How can a small protein hold on to a surface where exposed hydrocarbon side chains lie among charged groups and the edges of β-strands? Greasy patches need cover from water, while polar groups need partners if they are buried. The target here is a COMM domain-containing protein from Delphacidae, and the binder is a 65-residue minibinder.

Target sequence: MRFKFCGEGDCPDWVLLQINALSRMSSVKMKILCQTVAKSLVENELDFEKVKKLTADAKLELDDIKTSLLAIAFIIESSTRYNTSDAALSNELQQIGLPHEHSQAICKVYNEHSPKIAACLIEKSLRTSKLQQAAARAHAHHYHLTLDVWRASQPTTHHVTLSKQQMAFLINELKTVKSQMAQLQNEI

Starting binder: YRLESKDPNLRKVFRILKRLMRDNPEMAEKTISAVLAVAERAMEIPDAGLPPTEVSATPNGGVVN

Modelled complex:
């Protein structure tokens, strides 16, 4: 079954499994949990103490709490990625088994936070690490290797000091890797 | 790819390179080539009497002196 919030694809099985768990908490508590998760997507930090308080009455195992948080994050993040409308999201969440009240709660959180989350998703796409520049400087008895790595719109400069022997080893290893790449397509 | 060493400095470099290759496989060969070119050029510089020379490269560009 294809869903707009999944980019016209299937909802992952692990998400479907968590819908039942989400349905068992009150829609009010789930809305607050969704707000907490939505903030964590923007800030890259989860307020775990708030999560513990929200889930304390349920006496849920840590793994179930963690998986439920991930399911909420997937729903909000994926809906934002594919620019899913409120009406479509509410309908599709109900189709996978979420009650109307819970679907409405997620949609309100989604609408409230989606502009900021969309901005963060664009930044995360740009956060794929890539080499901006490599530089090396020879100084008397050693070498200073500088690697400018771009991530999250912010360059990180790594400075490494290598002896002549260490630099030679690095060169030999890189030559080996480069040769392997020329022979193979699968680098993972 | 192995890119492993017990030396802390080499291990740091290899960790950075492995992450770059994993995050951006399409540019992995160019990334390795850029670092290799810079390292080879730096080691070609004689110690005696020459000023420090900085060699830089980008994955999409050539070596710059």
């Amino acid at each position: 079954m294809r869903f707009k919030f999944c980019g016209e694809g299937d909802c992952p099985d692990w998400v479907l499994l968590q819908i039942n768990a989400l349905s068992r908490m009150s829609s009010v508590k789930m809305k607050i949990l969704c707000q907490t998760v939505a903030k964590s997507l923007v800030e890259n930090e989860l307020d775990f103490e708030k999560v513990k308080k929200l889930t304390a009455d349920a006496k849920l195992e840590l793994d179930d709490i963690k998986t439920s948080l991930l399911a909420i994050a997937f729903i909000i993040e994926s809906s934002t990625r594919y620019n899913t409308s409120d009406a479509a999201l509410s309908n599709e969440l109900q189709q996978i088994g979420l009650p109307h009240e819970h679907s409405q709660a997620i949609c309100k959180v989604y609408n409230e936070h989606s502009p900021k989350i969309a901005a963060c998703l664009i930044e995360k796409s740009l956060r794929t690490s890539k080499l901006q520049q490599a530089a090396a400087r020879a100084h008397a008895h050693h070498y200073h290797l500088t690697l400018d790595v771009w991530r999250a719109s912010q360059p990180t400069t790594h400075h490494v000091t290598l002896s002549k022997q260490q630099m030679a080893f690095l060169i030999n290893e890189l030559k080996t890797v480069k040769s392997q790449m020329a022979q193979l397509q699968n680098e993972i | 790819y192995r890119l492993e060493s017990k030396d802390p400095n080499l291990r740091k470099v290899f960790r950075i390179l492995k992450r770059l290759m994993r995050d951006n496989p399409e540019m992995a060969e160019k990334t390795i080539s850029a670092v290799l070119a810079v390292a080879e050029r730096a080691m070609e510089i004689p110690d005696a009497g020459l000023p420090p020379t900085e060699v830089s490269a980008t994955p999409n560009g050539g070596v710059v002196n």

The binder meets the target mainly through two helices and a short strand, and each design modifies the running best, initially this starting sequence. All structures and outcomes here are computed predictions, not measurements.

## Design 1: Both helices and the strand

What happens with the replacements F14V, R19L, V35E and V55F?

Result: The calculation strongly disfavors them, and the start remains the running best. No reliable pose emerges, so only the old contacts offer clues. Binder F14 lay against target F169, L170 and E173, and V35 against target L174. Shrinking the ring and putting a charge beside leucine could both be costly. Binder R19 sat near the like-charged target R151, and V55 paired backbones with target A136. No single replacement can be blamed.

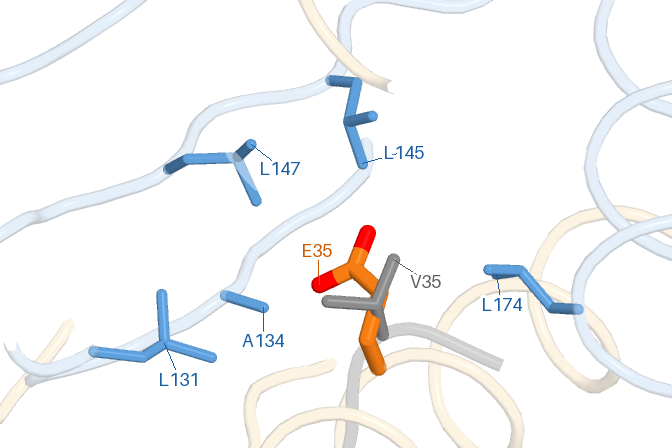
V35E, laid onto the earlier pose near target L131, A134, L145, L147 and L174, with the old side chain gray, the new one orange and target residues blue. Only one of the repeated predictions is pictured each time, with dashes for its possible hydrogen bonds; the text counts only contacts that most of the models share.

## Design 2: Polar positions early in the chain

How do R2H, N9R, K12R and K18E fare?

Result: The design scores level with the running best and is not kept. Binder R9 retains the hydrogen bond to the backbone of target T161 but gives up packing on V160. Binder R12 still rests on target V160 and adds a bond to the H159 backbone, so gains and losses may cancel. Binder positions 2 and 18 have no lasting contact in either form.

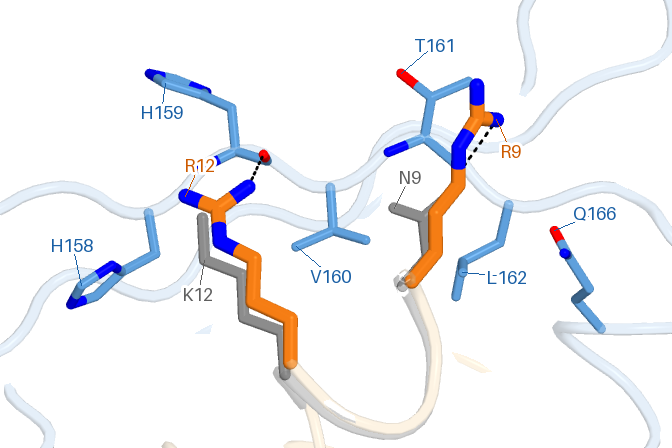
N9R and K12R beside target H159, V160 and T161.

## Design 3: Arginine at position 14, with others

What do F14R, E29A, S33G and V55N do?

Result: Together they are expected to hurt, and they are dropped. Binder R14 forms a salt bridge with target E173 but loses the ring's contacts with F169 and L170, plausibly a poor exchange on a greasy patch. The other replacements also give something up: binder A29 only grazes target M181, G33 loses the hydrogen bond to target K178, and N55 no longer pairs with the target A136 backbone.

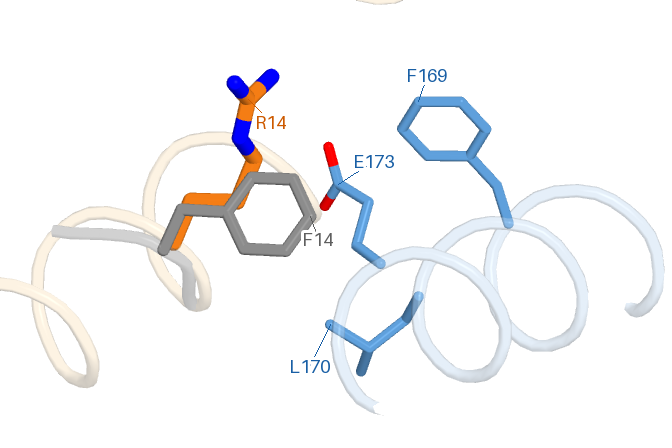
F14R with target F169, L170 and E173.

## Design 4: Loops and the end of helix 1

Do L3I, S5D, D23S and E54Q change the picture?

Result: The calculation is indifferent, and the running best stands. Binder I3 loses leucine's contacts with target E173 and V177, and D5 has no steady partner. Binder S23 keeps only the hydrogen bond to the target S129 backbone, while Q54 rests on target A135 as glutamate did. The lost contacts seem to matter little, unless a new one between binder N24 and target T128 compensates.

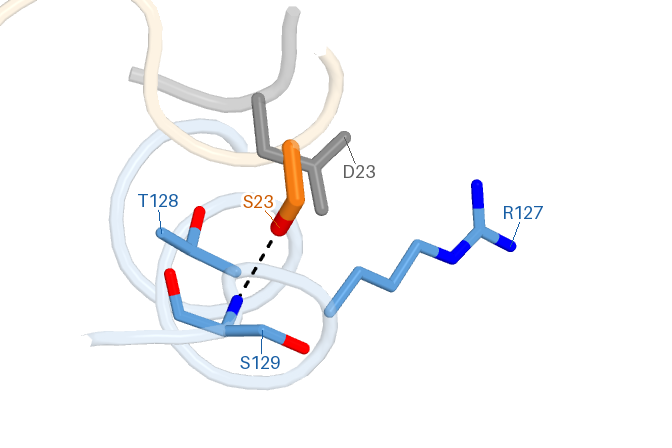
D23S near target R127, T128 and S129.

## Design 5: The loop before the strand

What follows from T53S alone?

Result: It scores about the same and is not adopted. Binder T53 only brushed target A136, R137 and A138, and serine makes no consistent contact. Threonine's extra methyl group probably buried little.

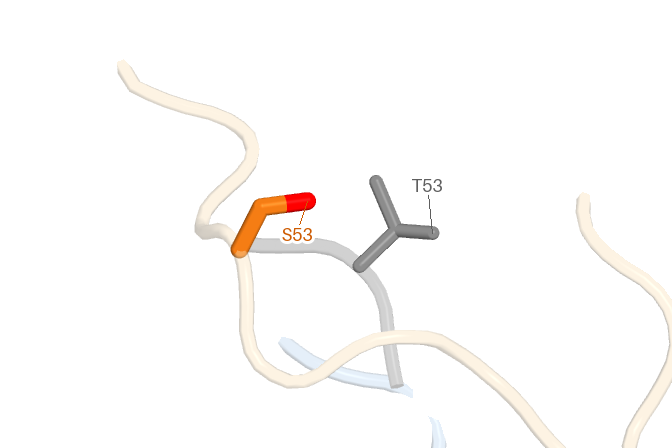
T53S, with the old binder laid onto the new pose and no target residue close enough to draw.

## Design 6: Position 9 alone

How does the calculation treat N9D?

Result: It is neither favored nor disfavored, so asparagine stays. Binder D9 loses the packing on target V160 and the hydrogen bond to the T161 backbone, perhaps because aspartate lacks asparagine's hydrogen-donating amide. Elsewhere, binder L10 leaves target L162, and binder T58 gains a bond to the target Q132 backbone. The bond from position 9 appears dispensable.

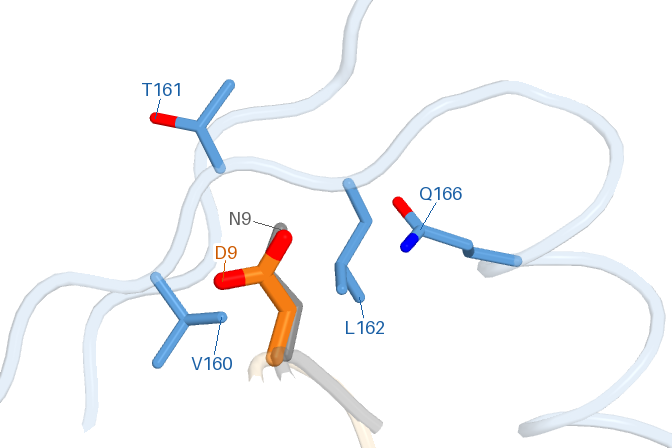
N9D near target V160, T161, L162 and Q166.

## Design 7: An amide at position 40

What is the effect of E40Q?

Result: No real change is predicted, and the running best is unaltered. Binder Q40 still packs against target I171, but the salt bridge to K175 is gone. Charge pairs exposed to water often contribute little, which may be the case here.

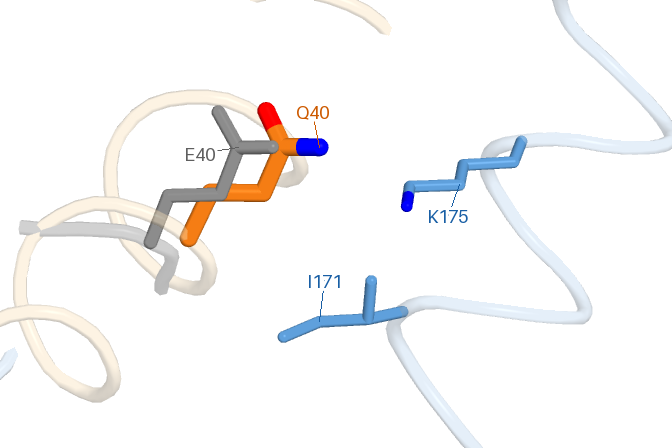
E40Q beside target I171 and K175.

## Design 8: Both helices and both strands

What happens with V13I, P46A, S56R and V63L?

Result: This design scores above the start and becomes the running best, carrying all four replacements forward. Binder I13 keeps valine's contacts with target L145, V160 and L170 and also reaches L162, suggesting that the extra carbon fills spare hydrophobic space. Binder A46 gains contact with target Y143, and alanine generally suits a helix better than proline. Binder R56 packs on target Q133 and A135 without serine's hydrogen bond to Q133, and L63 has no steady contact. The credit cannot be divided among them.

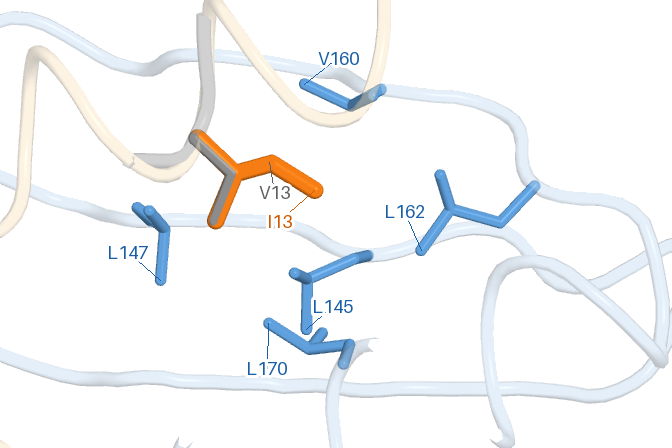
V13I among target L145, L147, V160, L162 and L170.

## Design 9: Amides and aromatic rings

How do I16Q, N24Q, I32F and A42F compare?

Result: They score far below the running best and are discarded. Binder Q16 hydrogen-bonds to target H158 but loses isoleucine's packing on L147, and Q24 shifts from target T128 to K130. Binder F32 meets the same target residues as isoleucine did: L174, V177 and M181. Binder F42 adds target R137 and A138 to its contacts, while binder A46 loses target Y143. Crowding by the rings or lost hydrophobic cover could each be responsible.

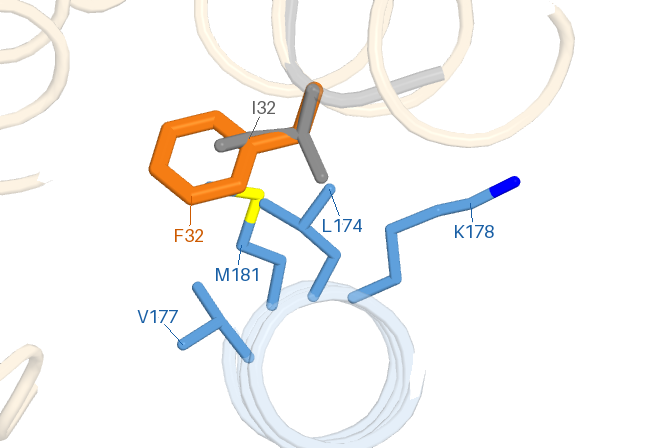
I32F against target L174, V177, K178 and M181.

## Design 10: Along the two helices

What comes of L10N, A28P, L36M and A42L?

Result: The set is expected to hurt badly, and none of it is kept. Binder N10 trades leucine's packing on target L162, Q166 and F169 for a hydrogen bond to the Q166 backbone. Binder M36 leaves target I171 and reaches K178, and P28 touches target M181 but may strain its own helix. Binder L42 spreads onto target R137 and A138, while binder M43 loses target Y143. Both enlargements of position 42 thus coincide with a neighbor losing that tyrosine, hinting at limited room, though neither is tested alone.

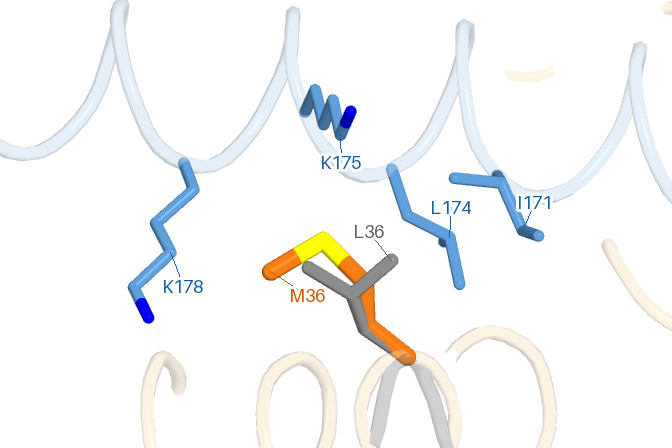
L36M with target I171, L174, K175 and K178.

## Design 11: Serine at position 40

Does E40S make a difference?

Result: The calculation rates it about even, and glutamate remains. Binder S40 loses the salt bridge to target K175 and hardly reaches I171. Neither the charge nor the length of this side chain seems essential.

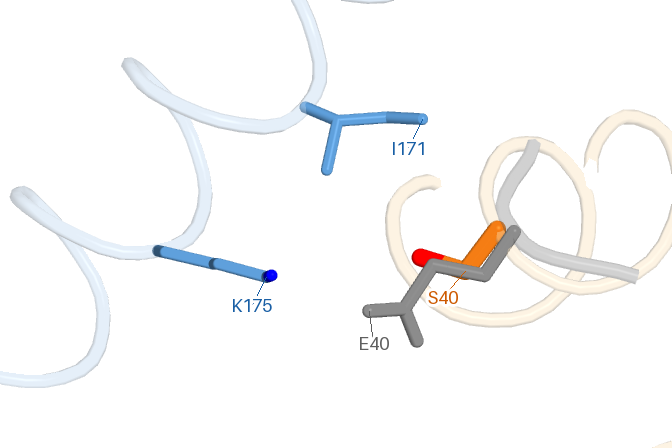
E40S near target I171 and K175.

## Design 12: The first loop and the helices

What do S5Y, N9S, M21F and A34L bring?

Result: They are heavily disfavored, leaving the running best in place. Binder Y5 gains packing on target F169, and L34 on target L131. Binder S9 keeps the bond to the target T161 backbone but leaves V160, and F21 loses methionine's contact with target M181. Elsewhere, binder Y1 loses target V177 and M181, and binder P59 loses target L131. Since other replacements at position 9 are tolerated, the three bulkier side chains are likelier causes, perhaps by disturbing the fit.

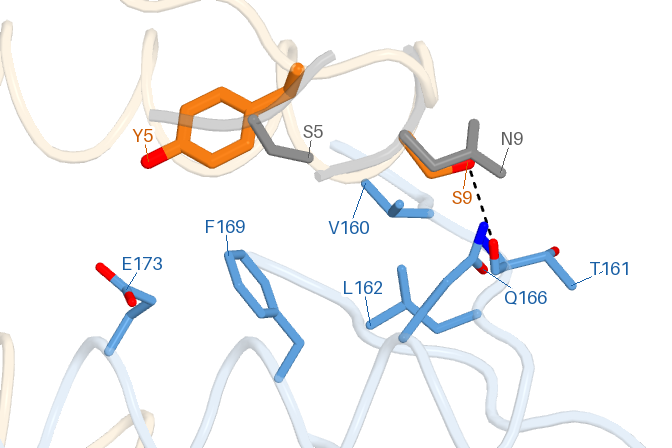
N9S and S5Y near target V160, T161, Q166 and F169.

## Design 13: The first residue

How does Y1T fare?

Result: The calculation favors it, and it is carried into a new running best. Binder Y1 lay against target V177, Q180, M181 and L184, whereas threonine has no stable contact. The gain belongs to this one replacement, but the contacts do not explain it.

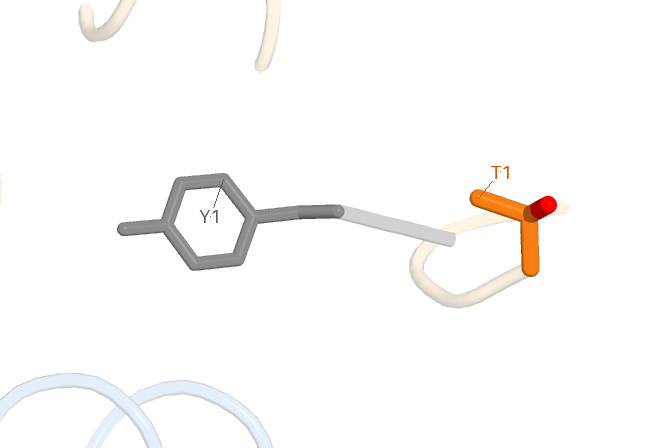
Y1T, with the old binder laid onto the new pose and no target residue near enough to show.

## Design 14: A ring at position 40

What about E40F?

Result: It scores on a par with the running best and is set aside. Binder F40 leans on target K175 but loses the salt bridge and the I171 contact, and binder I32 loses target M181. With glutamine, serine and phenylalanine all tolerated, position 40 appears to have little preference.

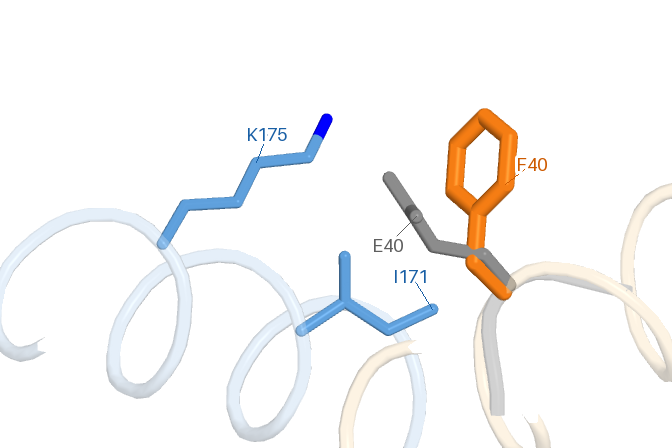
E40F beside target I171 and K175.

## Design 15: The loop between the helices

What does N24L do?

Result: It is expected neither to help nor to hurt, and is not retained. Binder N24 only skimmed target S129 and K130, while leucine packs on T128 and K130. Covering these polar loop and strand residues probably buries too little hydrophobic surface to matter.

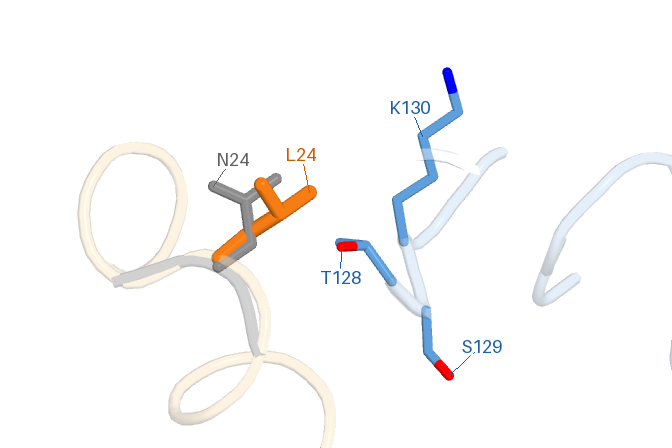
N24L near target T128, S129 and K130.

## What the target asks of a binder

The overall best is design 13, which combines Y1T, V13I, P46A, S56R and V63L. It scores far above the start, with a confidently predicted interface.

Final binder: TRLESKDPNLRKIFRILKRLMRDNPEMAEKTISAVLAVAERAMEIADAGLPPTEVRATPNGGLVN

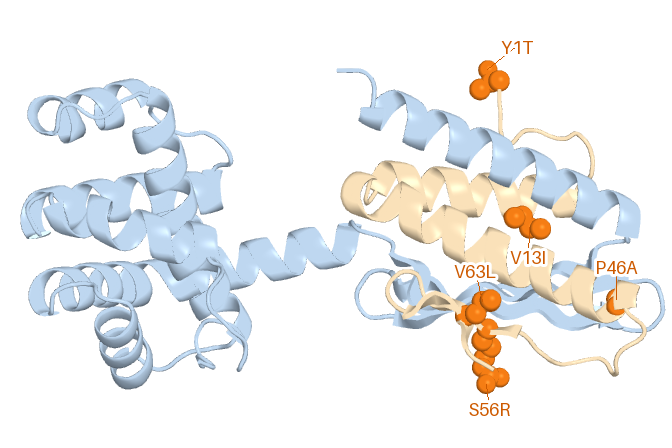
The final complex, with the target pale blue, the binder pale orange and side chains that differ from the start as orange spheres.

The predictions favor hydrophobic side chains along both binder helices, though most evidence comes from grouped replacements. On helix 1, binder L10, I13, F14, I16 and L20 cover a patch that includes target L145, L147, V149, L162, F169 and L170. On helix 2, the aliphatic I32, V35 and L36 meet target L174, while small A42 and A46 sit with M43 against target Y143. Binder V55 and A57 pair backbones with target A136 and A134, so that segment should remain a strand.

Around this core, the calculation prefers threonine to tyrosine at binder position 1 and tolerates variety at 9, 24, 40 and 53. The predictions argue against combinations that put polar or charged residues at binder positions 10, 14, 16 or 35, or add bulk at 21, 32, 34 or 42, even when new contacts appear.